The target was a MarR family transcriptional regulator from Methanoregula.

Target sequence: MTQDMRDRTADALLALIPLYYKNVIRHRPPIAGIQLAQVHTLGILTKAGSLTMSEIGSRLYISRPYMTRLADQMIADGLVERRPDPDDRRVIKLAITEKGKKYLRQSITWFKNDLKKNLSGLSDSDIGKLCTALEDTYRILSSLQAG

Starting minibinder: NSLAEFFDALIEAADEAAREIEEKGGDLDEVYLTKANAIYGASLAALIFVDDPSAKEVQELYDKAMEEQFDPKKFDPEVYEKAKELLKEIFKKL

Predicted starting complex, target first:
Amino acid sequence: MTQDMRDRTADALLALIPLYYKNVIRHRPPIAGIQLAQVHTLGILTKAGSLTMSEIGSRLYISRPYMTRLADQMIADGLVERRPDPDDRRVIKLAITEKGKKYLRQSITWFKNDLKKNLSGLSDSDIGKLCTALEDTYRILSSLQAG
Amino acid sequence: NSLAEFFDALIEAADEAAREIEEKGGDLDEVYLTKANAIYGASLAALIFVDDPSAKEVQELYDKAMEEQFDPKKFDPEVYEKAKELLKEIFKKL
């Protein structure tokens, strides 16, 4: 019984990947001027507080030349700023600015609204079922990382 | 293979979104950015799983897609089609 349910769960998780992309997230539209690399960089900076360019590049698989170009542009646009590391003044970290936080929130809001539009074809009953299932799934899977 | 299906779905969605932007008279830069974001996302996903020499090939696609996010006018349809072919073969092997 438990082994059969584990197999069914694994199958469902694998099947959801393409289904999610095809039917739910199918539009990854740029909000005018939104660039995913910038959004990803701002997201990890919000979580970490500050990171060096090397740390950002390592987490996002961005090569050194492109990370330098991305950082320079984001600094010029006012989305991030340089901060000396308090423990070692020779180390320079990037931190998100208030403008960067606003830019990130707008990008997330736009993406969320697009997702809601893509789900508009579902009935209220199916949305309710989906919401409950997703919340349960998130809670259960998050427990695997708690150990 | 679910990862190959993921890639097909991501590309289908990007190409459909790009056509919708064009049909509504949208900015060509938005069309290019939509496709560049798709290659960026697919390449990032592939980088999590692949080793050399595939990792170097995927890194080049990732880097180009990042450049196109900054400057959509650098988008090249012929490079885009080749990137889709390479990534599809990589995801089939995963």

All structures and binding outcomes were computed, and none was tested experimentally.

## Trial 1

For the variant with p.Asp63Asn and p.Met66Val, the predicted verdict was a greatly improved binder relative to the starting design. In helix 3, Asn63 kept the aspartate's packing against target Tyr66 and added hydrogen bonds to the backbone and side chain of target Ser63. The smaller Val66 still touched target Ala37 and Ile62 but exchanged Tyr66 for Leu70. Elsewhere, binder Asn37 gained hydrogen bonds to the backbone of target Ile34 and Leu36, while binder Glu16 lost its salt bridge to target Arg26. The new hydrogen bonds plausibly helped, though neither mutation was tested alone. This variant became the reference.

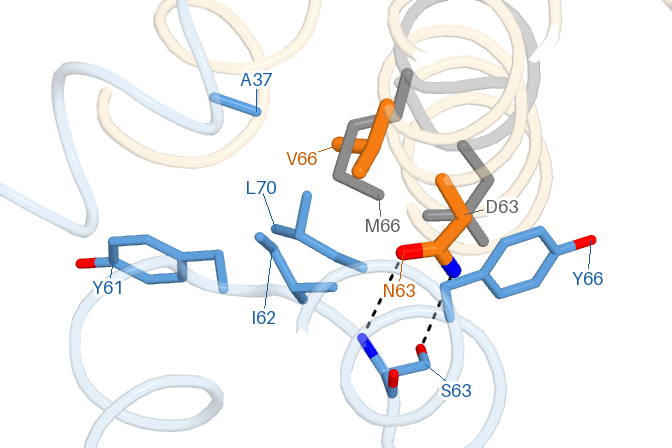
The p.Asp63Asn and p.Met66Val sites, with old side chains gray, new ones orange, and target residues, including Ala37, Ile62, Ser63, Tyr66 and Leu70, blue. Only one of the repeated predictions is pictured each time, with dashes for its possible hydrogen bonds; the discussion ignores those that don't recur across predictions.

## Trial 2

Carrying p.Ala13Gln and p.Phe70Val, the modelled complex appeared about as stable as the reference. In helix 1, Ala13 had only grazed the target, whereas Gln13 reached the backbone of target Tyr21 and Ile25 with hydrogen bonds and lay against Arg26. In helix 3, Val70 gave up target Arg69, retained Leu70 and Gln73, and made a backbone hydrogen bond to Gln73. Gains and losses may have cancelled, and the reference stood.

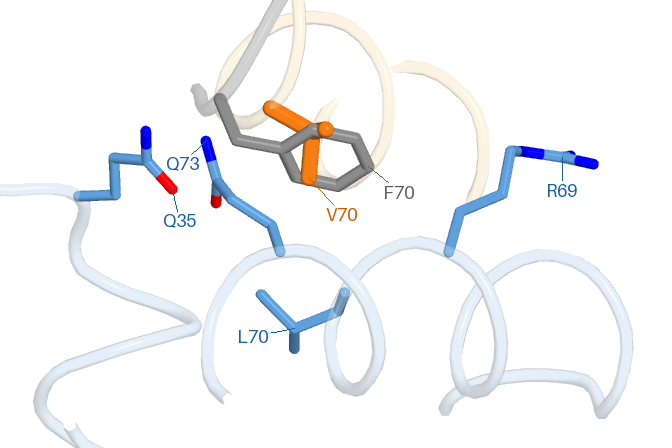
The p.Phe70Val site beside target Arg69, Leu70 and Gln73.

## Trial 3

The combination of p.Leu33Phe, p.Tyr40Arg, p.Tyr62Glu and p.Asn63Asp was evaluated for binding, and the computed call was strongly unfavorable. No reliable binding arrangement emerged. In the reference, Leu33 of helix 2 lay against target Gly33 and Gln35, Tyr40 covered target Leu36, Ala37 and His40, and Tyr62 of helix 3 rested on target Tyr61 and Ile62. Replacing both rings with charges probably cost nonpolar contact, while Asp63 lacked the amide that could donate a hydrogen bond to target Ser63.

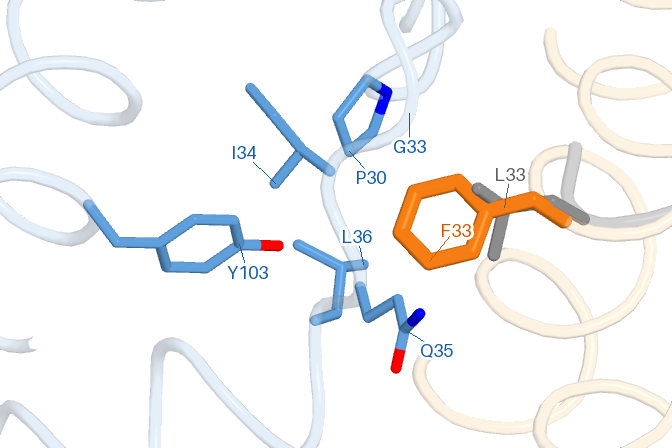
The p.Leu33Phe mutation laid onto the reference pose, near target Gly33, Ile34 and Gln35.

## Trial 4

With p.Ser2Ala, p.Glu22Leu, p.Asn63Asp and p.Lys64Tyr, the binder was predicted to attach far less firmly, and its position was uncertain. Binder Ser2 had touched target Leu14, Glu22 had no consistent partner, and Lys64 only skimmed target Tyr66. Losing the Asn63 hydrogen bonds was a plausible cause, but the starting design had accommodated aspartate there, so the other mutations may have mattered.

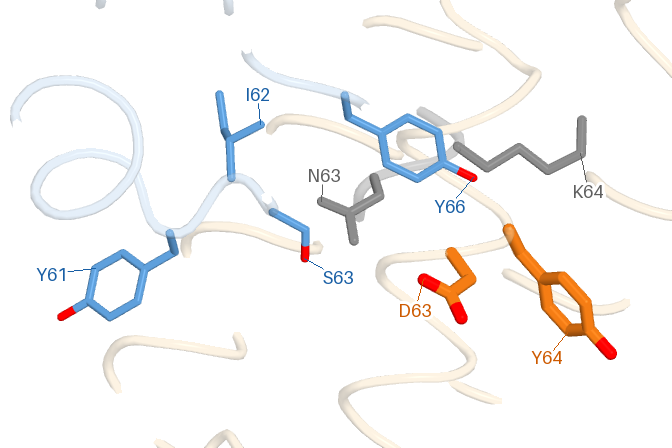
The p.Asn63Asp and p.Lys64Tyr mutations superimposed on the reference pose, beside target Ser63 and Tyr66.

## Trial 5

The binder bearing p.Ala17Gln and p.Phe70Val performed much like the reference in the prediction. In helix 1, Gln17 traded the alanine's contact with target Pro29 for a hydrogen bond to the backbone of Pro30, which binder Thr34 now also touched. Val70 behaved as in trial 2, suggesting that this site did not need an aromatic ring. Neither mutation was retained.

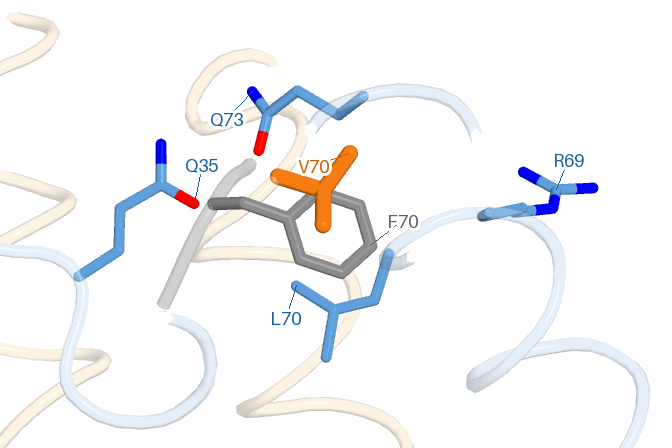
The p.Phe70Val mutation with target Gln35, Arg69, Leu70 and Gln73.

## Trial 6

For p.Ala13Ile, p.Glu30Thr and p.Glu67Phe together, the computed verdict was a severely impaired binder. Ile13 met target His27, and position 30 remained marginal. In helix 3, Phe67 found nonpolar contact with target Ile34, Ile62, Tyr66 and Leu70 but forfeited the glutamate's salt bridge to Arg69. The binder shifted, separating its Glu5, Phe6 and Ala9 from target Pro18, Tyr21 and Lys22, respectively. The new packing apparently did not compensate.

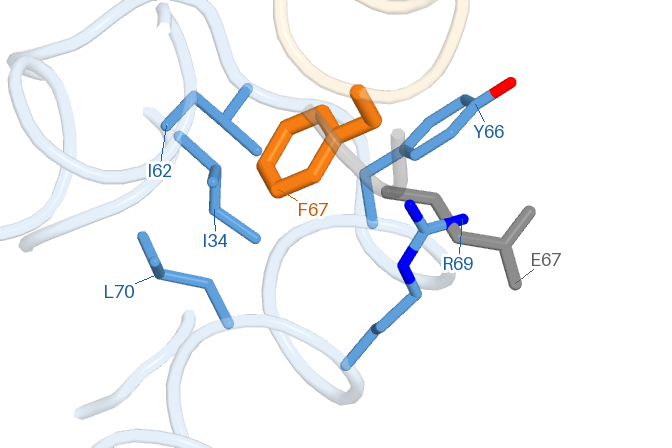
The p.Glu67Phe site among target Ile34, Ile62, Tyr66, Arg69 and Leu70.

## Trial 7

Carrying p.Leu10Phe, p.Leu47Phe and p.Glu67Met, the complex was predicted to be far less stable than the reference. It had no dependable geometry. Binder Leu10 and Leu47 had only brushed target Tyr21 and Tyr61, respectively, but that did not guarantee room for rings. Neutral Met67 also could not pair with the charge of target Arg69.

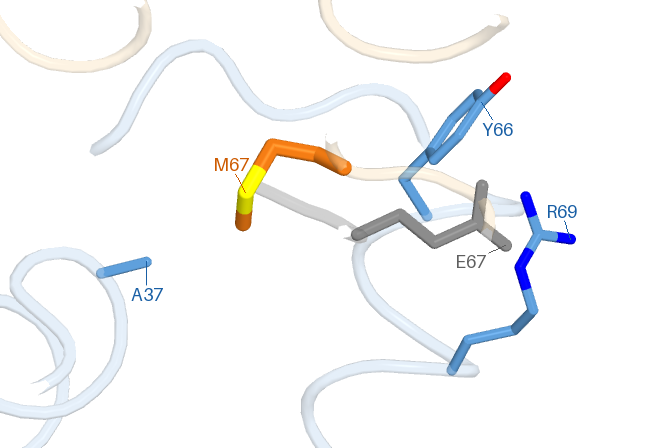
The p.Glu67Met mutation placed on the reference pose, near target Tyr66 and Arg69.

## Trial 8

When p.Phe6Ile and p.Asn37Met were evaluated, the predicted effect on binding was strongly unfavorable. The variant could not be placed with confidence. In helix 1, Phe6 had spread across target Ile17 and Tyr21, a surface isoleucine might cover less well. In helix 2, methionine could not reproduce the hydrogen bonds from Asn37 to the backbone of target Ile34 and Leu36.

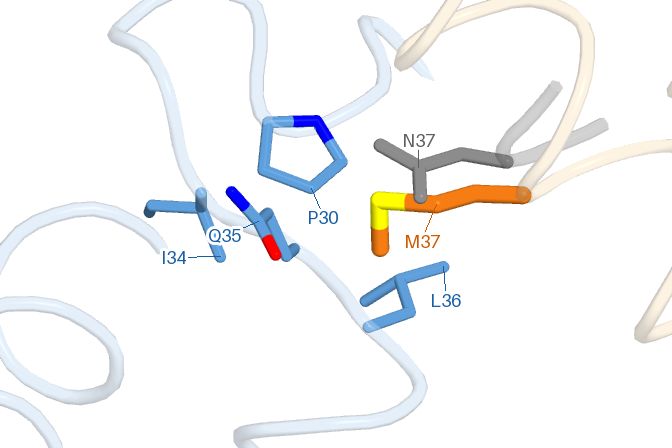
The p.Asn37Met mutation overlaid on the reference pose, beside target Ile34, Gln35 and Leu36.

## Trial 9

Carrying p.Tyr62Phe and p.Gln69Lys, the binder was expected to attach much less firmly. No convincing pose was found. Phe62 lacked the hydroxyl with which tyrosine could bond to the backbone of target Leu60. In helix 3, Gln69 had nestled against target Gln35 and hydrogen-bonded to the backbone of Leu36 and Ala37. Lysine's side chain can only donate hydrogen bonds, so it may have been a poor substitute for the amide.

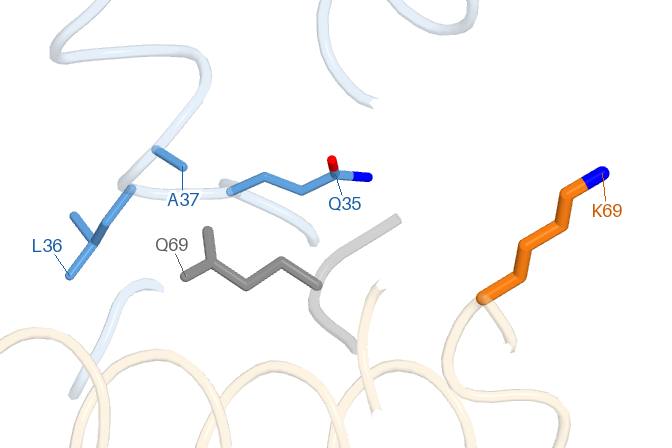
The p.Gln69Lys mutation laid onto the reference pose, with target Gln35, Leu36 and Ala37.

## Trial 10

The binder bearing p.Thr34Val and p.Phe70Ile was predicted to perform on a par with the reference. Position 34 in helix 2 had no persistent target contact with either side chain. Ile70 preserved the phenylalanine's contacts with target Arg69, Leu70 and Gln73, again suggesting tolerance for different nonpolar shapes. The reference was kept.

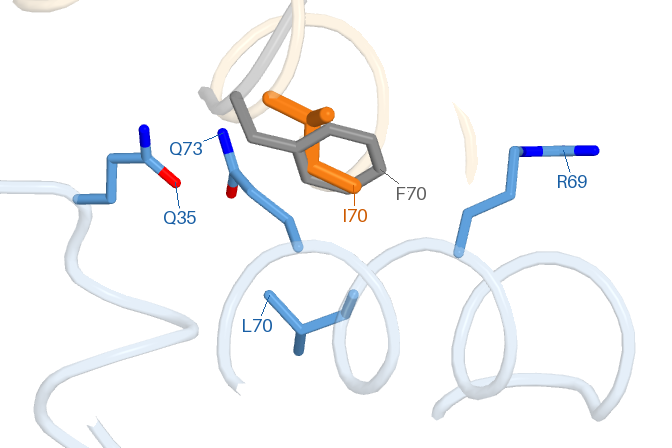
The p.Phe70Ile site facing target Arg69, Leu70 and Gln73.

## Trial 11

The variant with p.Ala17Met, p.Ile48Phe and p.Val66Leu was judged a much poorer binder in the calculation. Its binding mode was unresolved. All three mutations enlarged contacting side chains: Ala17 had met target Pro29, Ile48 target Tyr61, and Val66 target Ala37, Ile62 and Leu70. Crowding was possible, although the starting design had housed methionine at position 66.

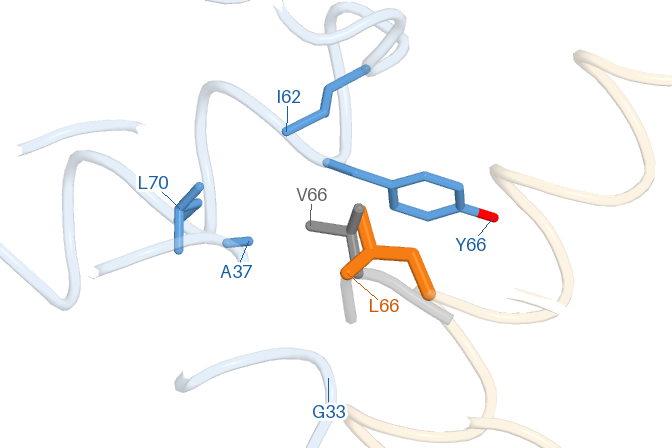
The p.Val66Leu site near target Ala37, Ile62 and Leu70.

## Trial 12

With p.Phe6Tyr, p.Ala13Ile and p.Glu20Lys, the modelled complex appeared far less stable than the reference and lacked a trustworthy pose. Tyr6 added a hydroxyl where phenylalanine had rested on target Ile17 and Tyr21, possibly burying a polar group without a partner. Binder Ala13 had scarcely reached target Arg26 and Pro29, and Glu20 had no lasting contact, although reversing its charge may have repelled this arginine-bearing target loop.

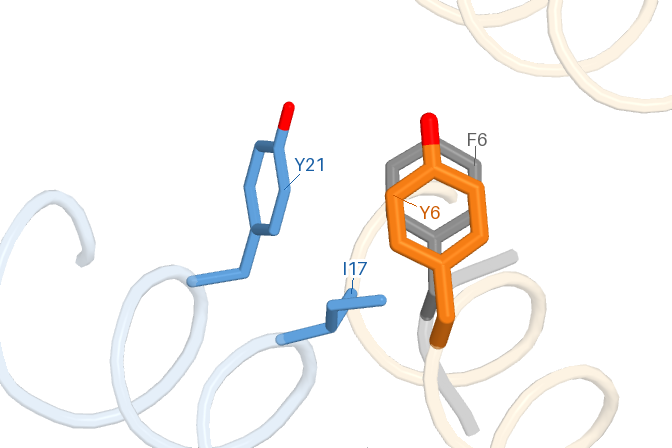
The p.Phe6Tyr site beside target Ile17 and Tyr21.

## Trial 13

The set p.Leu10Phe, p.Leu33Asn and p.Glu67Asp was assessed, and the computed call was highly unfavorable. Phe10 touched target Pro30, where leucine had grazed Tyr21. Asn33 exchanged packing against target Gly33 and Gln35 for a hydrogen bond to the Gly33 backbone. Asp67 kept both the contact with target Tyr66 and the salt bridge to Arg69. These modest changes did not explain so large a decline.

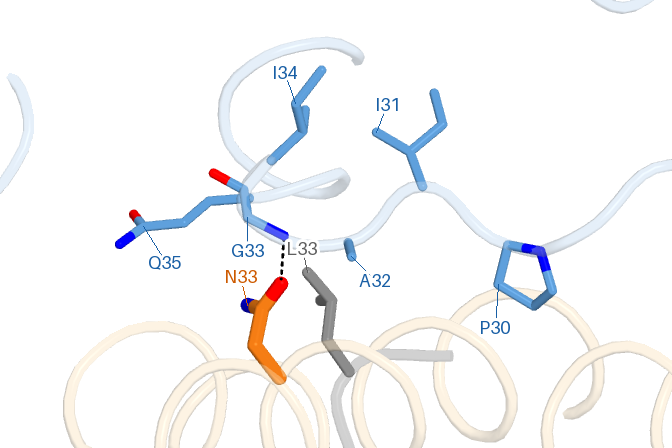
The p.Leu33Asn site along the target loop from Pro30 to Gln35.

## Trial 14

Carrying p.Phe6Tyr, p.Asn63Asp, p.Val66Leu and p.Gln69Lys, the binder was predicted to hold the target far less firmly. No credible arrangement was obtained. The mutations altered the nonpolar contacts of binder Phe6 and Val66 and removed the amides facing target Ser63, Leu36 and Ala37. Each had appeared in an earlier setback, but none was isolated.

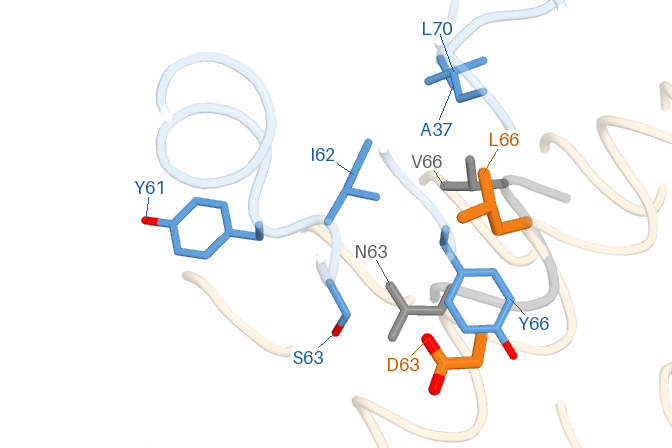
The p.Asn63Asp and p.Val66Leu mutations placed on the reference pose, near target Ala37, Ile62, Ser63 and Leu70.

## Trial 15

The binder bearing p.Ala9Pro and p.Leu47Ala fell far short of the reference in the prediction, with no well-defined pose. Ala9 had lain against target Tyr21 and Lys22. Proline lacks the backbone hydrogen that sustains a helix and may have distorted helix 1. Shortening Leu47 in helix 2 put only a light contact with target Tyr61 at risk.

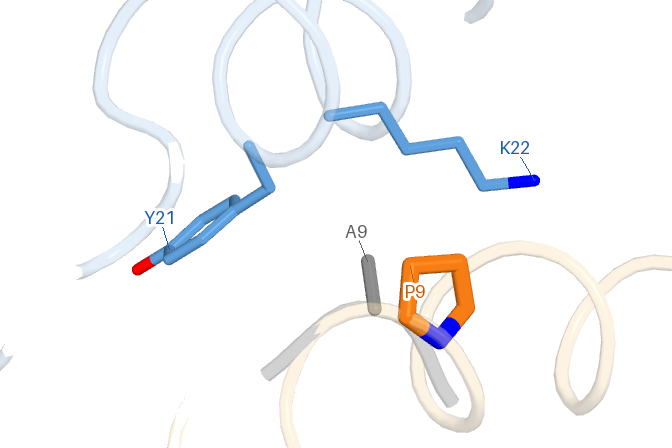
The p.Ala9Pro mutation superimposed on the reference pose, beside target Tyr21 and Lys22.

## Trial 16

For p.Phe6Tyr with p.Gln69Met, the predicted verdict was a greatly weakened binder. Its placement remained uncertain. Methionine resembled glutamine in size but lacked the amide for bonding to the backbone of target Leu36 and Ala37. Tyr6 again brought a hydroxyl toward target Ile17 and Tyr21, and either change could have been responsible.

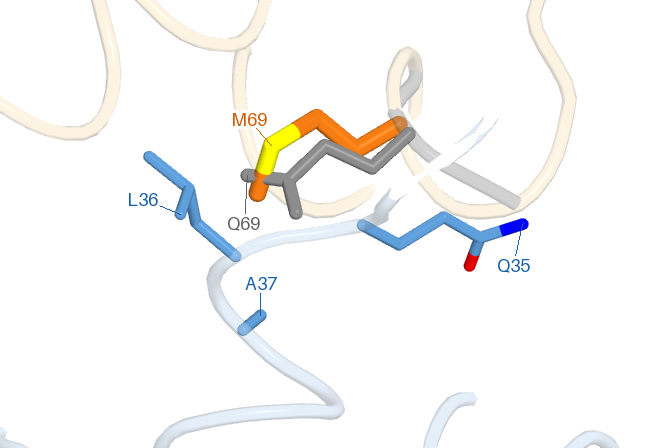
The p.Gln69Met mutation overlaid on the reference pose, with target Gln35, Leu36 and Ala37.

## Trial 17

Carrying p.Ala13Gln, p.Gly41Ile and p.Phe70Val, the modelled complex appeared more stable than the reference. Gln13 and Val70 repeated their contacts from trial 2, with Gln13 also touching target His27. Because that pair had been neutral, the gain pointed to Ile41, at least in this background. Glycine had offered no steady contact, whereas isoleucine reached target Leu36, probably burying nonpolar surface and perhaps stiffening helix 2. All three mutations entered the new reference.

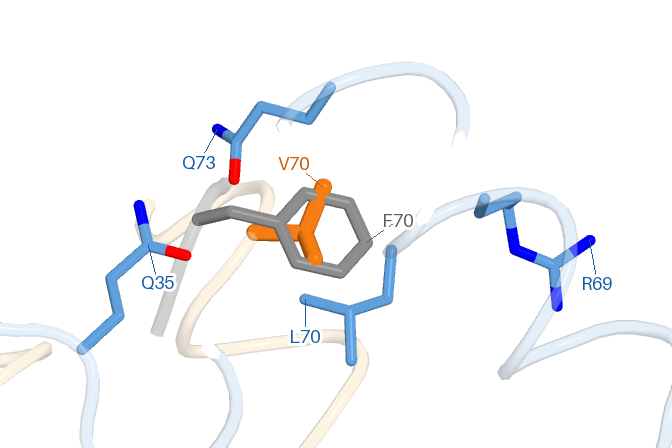
The p.Phe70Val site next to target Leu70 and Gln73.

## Trial 18

The combination of p.Ala9Ile, p.Ala17Gln, p.Leu44His and p.Tyr62Lys was evaluated, and its predicted effect on binding was favorable. Ile9 turned a glancing contact into packing against target Pro18, Tyr21 and Lys22. Gln17 lay against target Arg28 and Pro30 instead of Pro29. In helix 2, His44 kept target Tyr61 and added His40. Lys62 lost the ring's packing on target Leu60 and Tyr61 but retained Ile62 and the hydrogen bond to the Leu60 backbone, while binder Gln59 gained packing on target Tyr61. Broader coverage plausibly helped, though no single mutation could be credited. All four were kept.

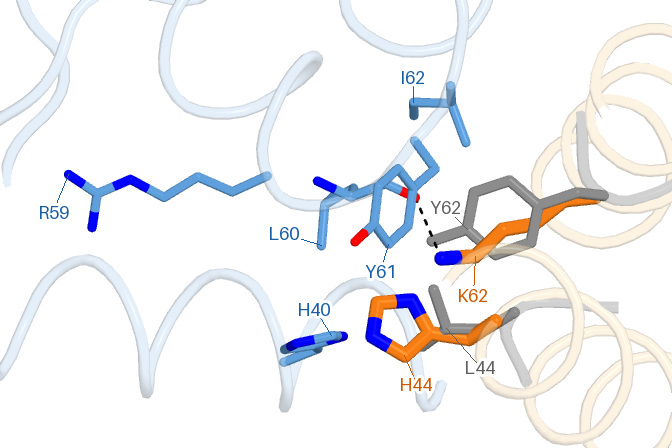
The p.Leu44His and p.Tyr62Lys sites among target His40, Leu60, Tyr61 and Ile62.

## The final design and the target's preferences

The variant from trial 18 was the best overall, with a confidently modelled interface and predicted binding far better than that of the starting design.

Final sequence: NSLAEFFDILIEQADEQAREIEEKGGDLDEVYLTKANAIYIASHAALIFVDDPSAKEVQELKNKAVEEQVDPKKFDPEVYEKAKELLKEIFKKL

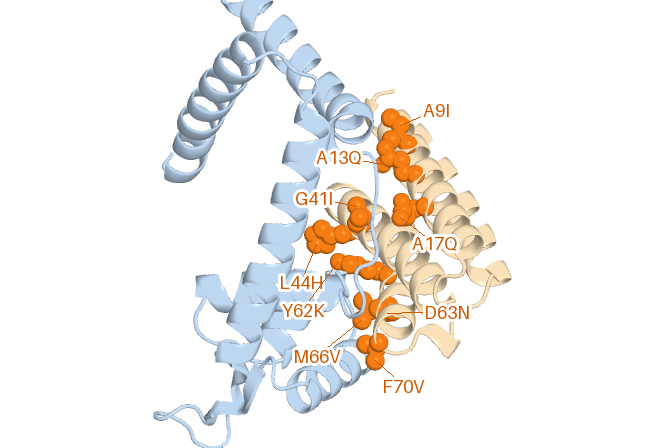
The final complex, with the target pale blue, the binder pale orange and side chains differing from the start as orange spheres.

The predictions favored a binder that covered nonpolar patches and hydrogen-bonded to exposed target backbone. On helix 1, that meant Phe6 and Ile9 against the target surface from Ile17 to Lys22. On helix 2, it meant Tyr40 and Ile41 over target Leu36, with His44 beside target His40 and Tyr61. On helix 3, compact Val66 suited target Ala37, Ile62 and Leu70, while position 70 accepted phenylalanine, isoleucine or valine.

The favored polar contacts came from binder Asn37 and Gln69 at the target backbone around Leu36, Asn63 at target Ser63, and Glu67 at target Arg69. Position 62 appeared to need a hydrogen-bond donor for target Leu60 more than a ring, since tyrosine and lysine both served.

The predictions argued against removing those amides or the charge at position 67, replacing Phe6, introducing phenylalanine at position 10, or putting proline within helix 1. These warnings all came from combined mutations, so each was less certain than the support for a nonpolar side chain at position 41.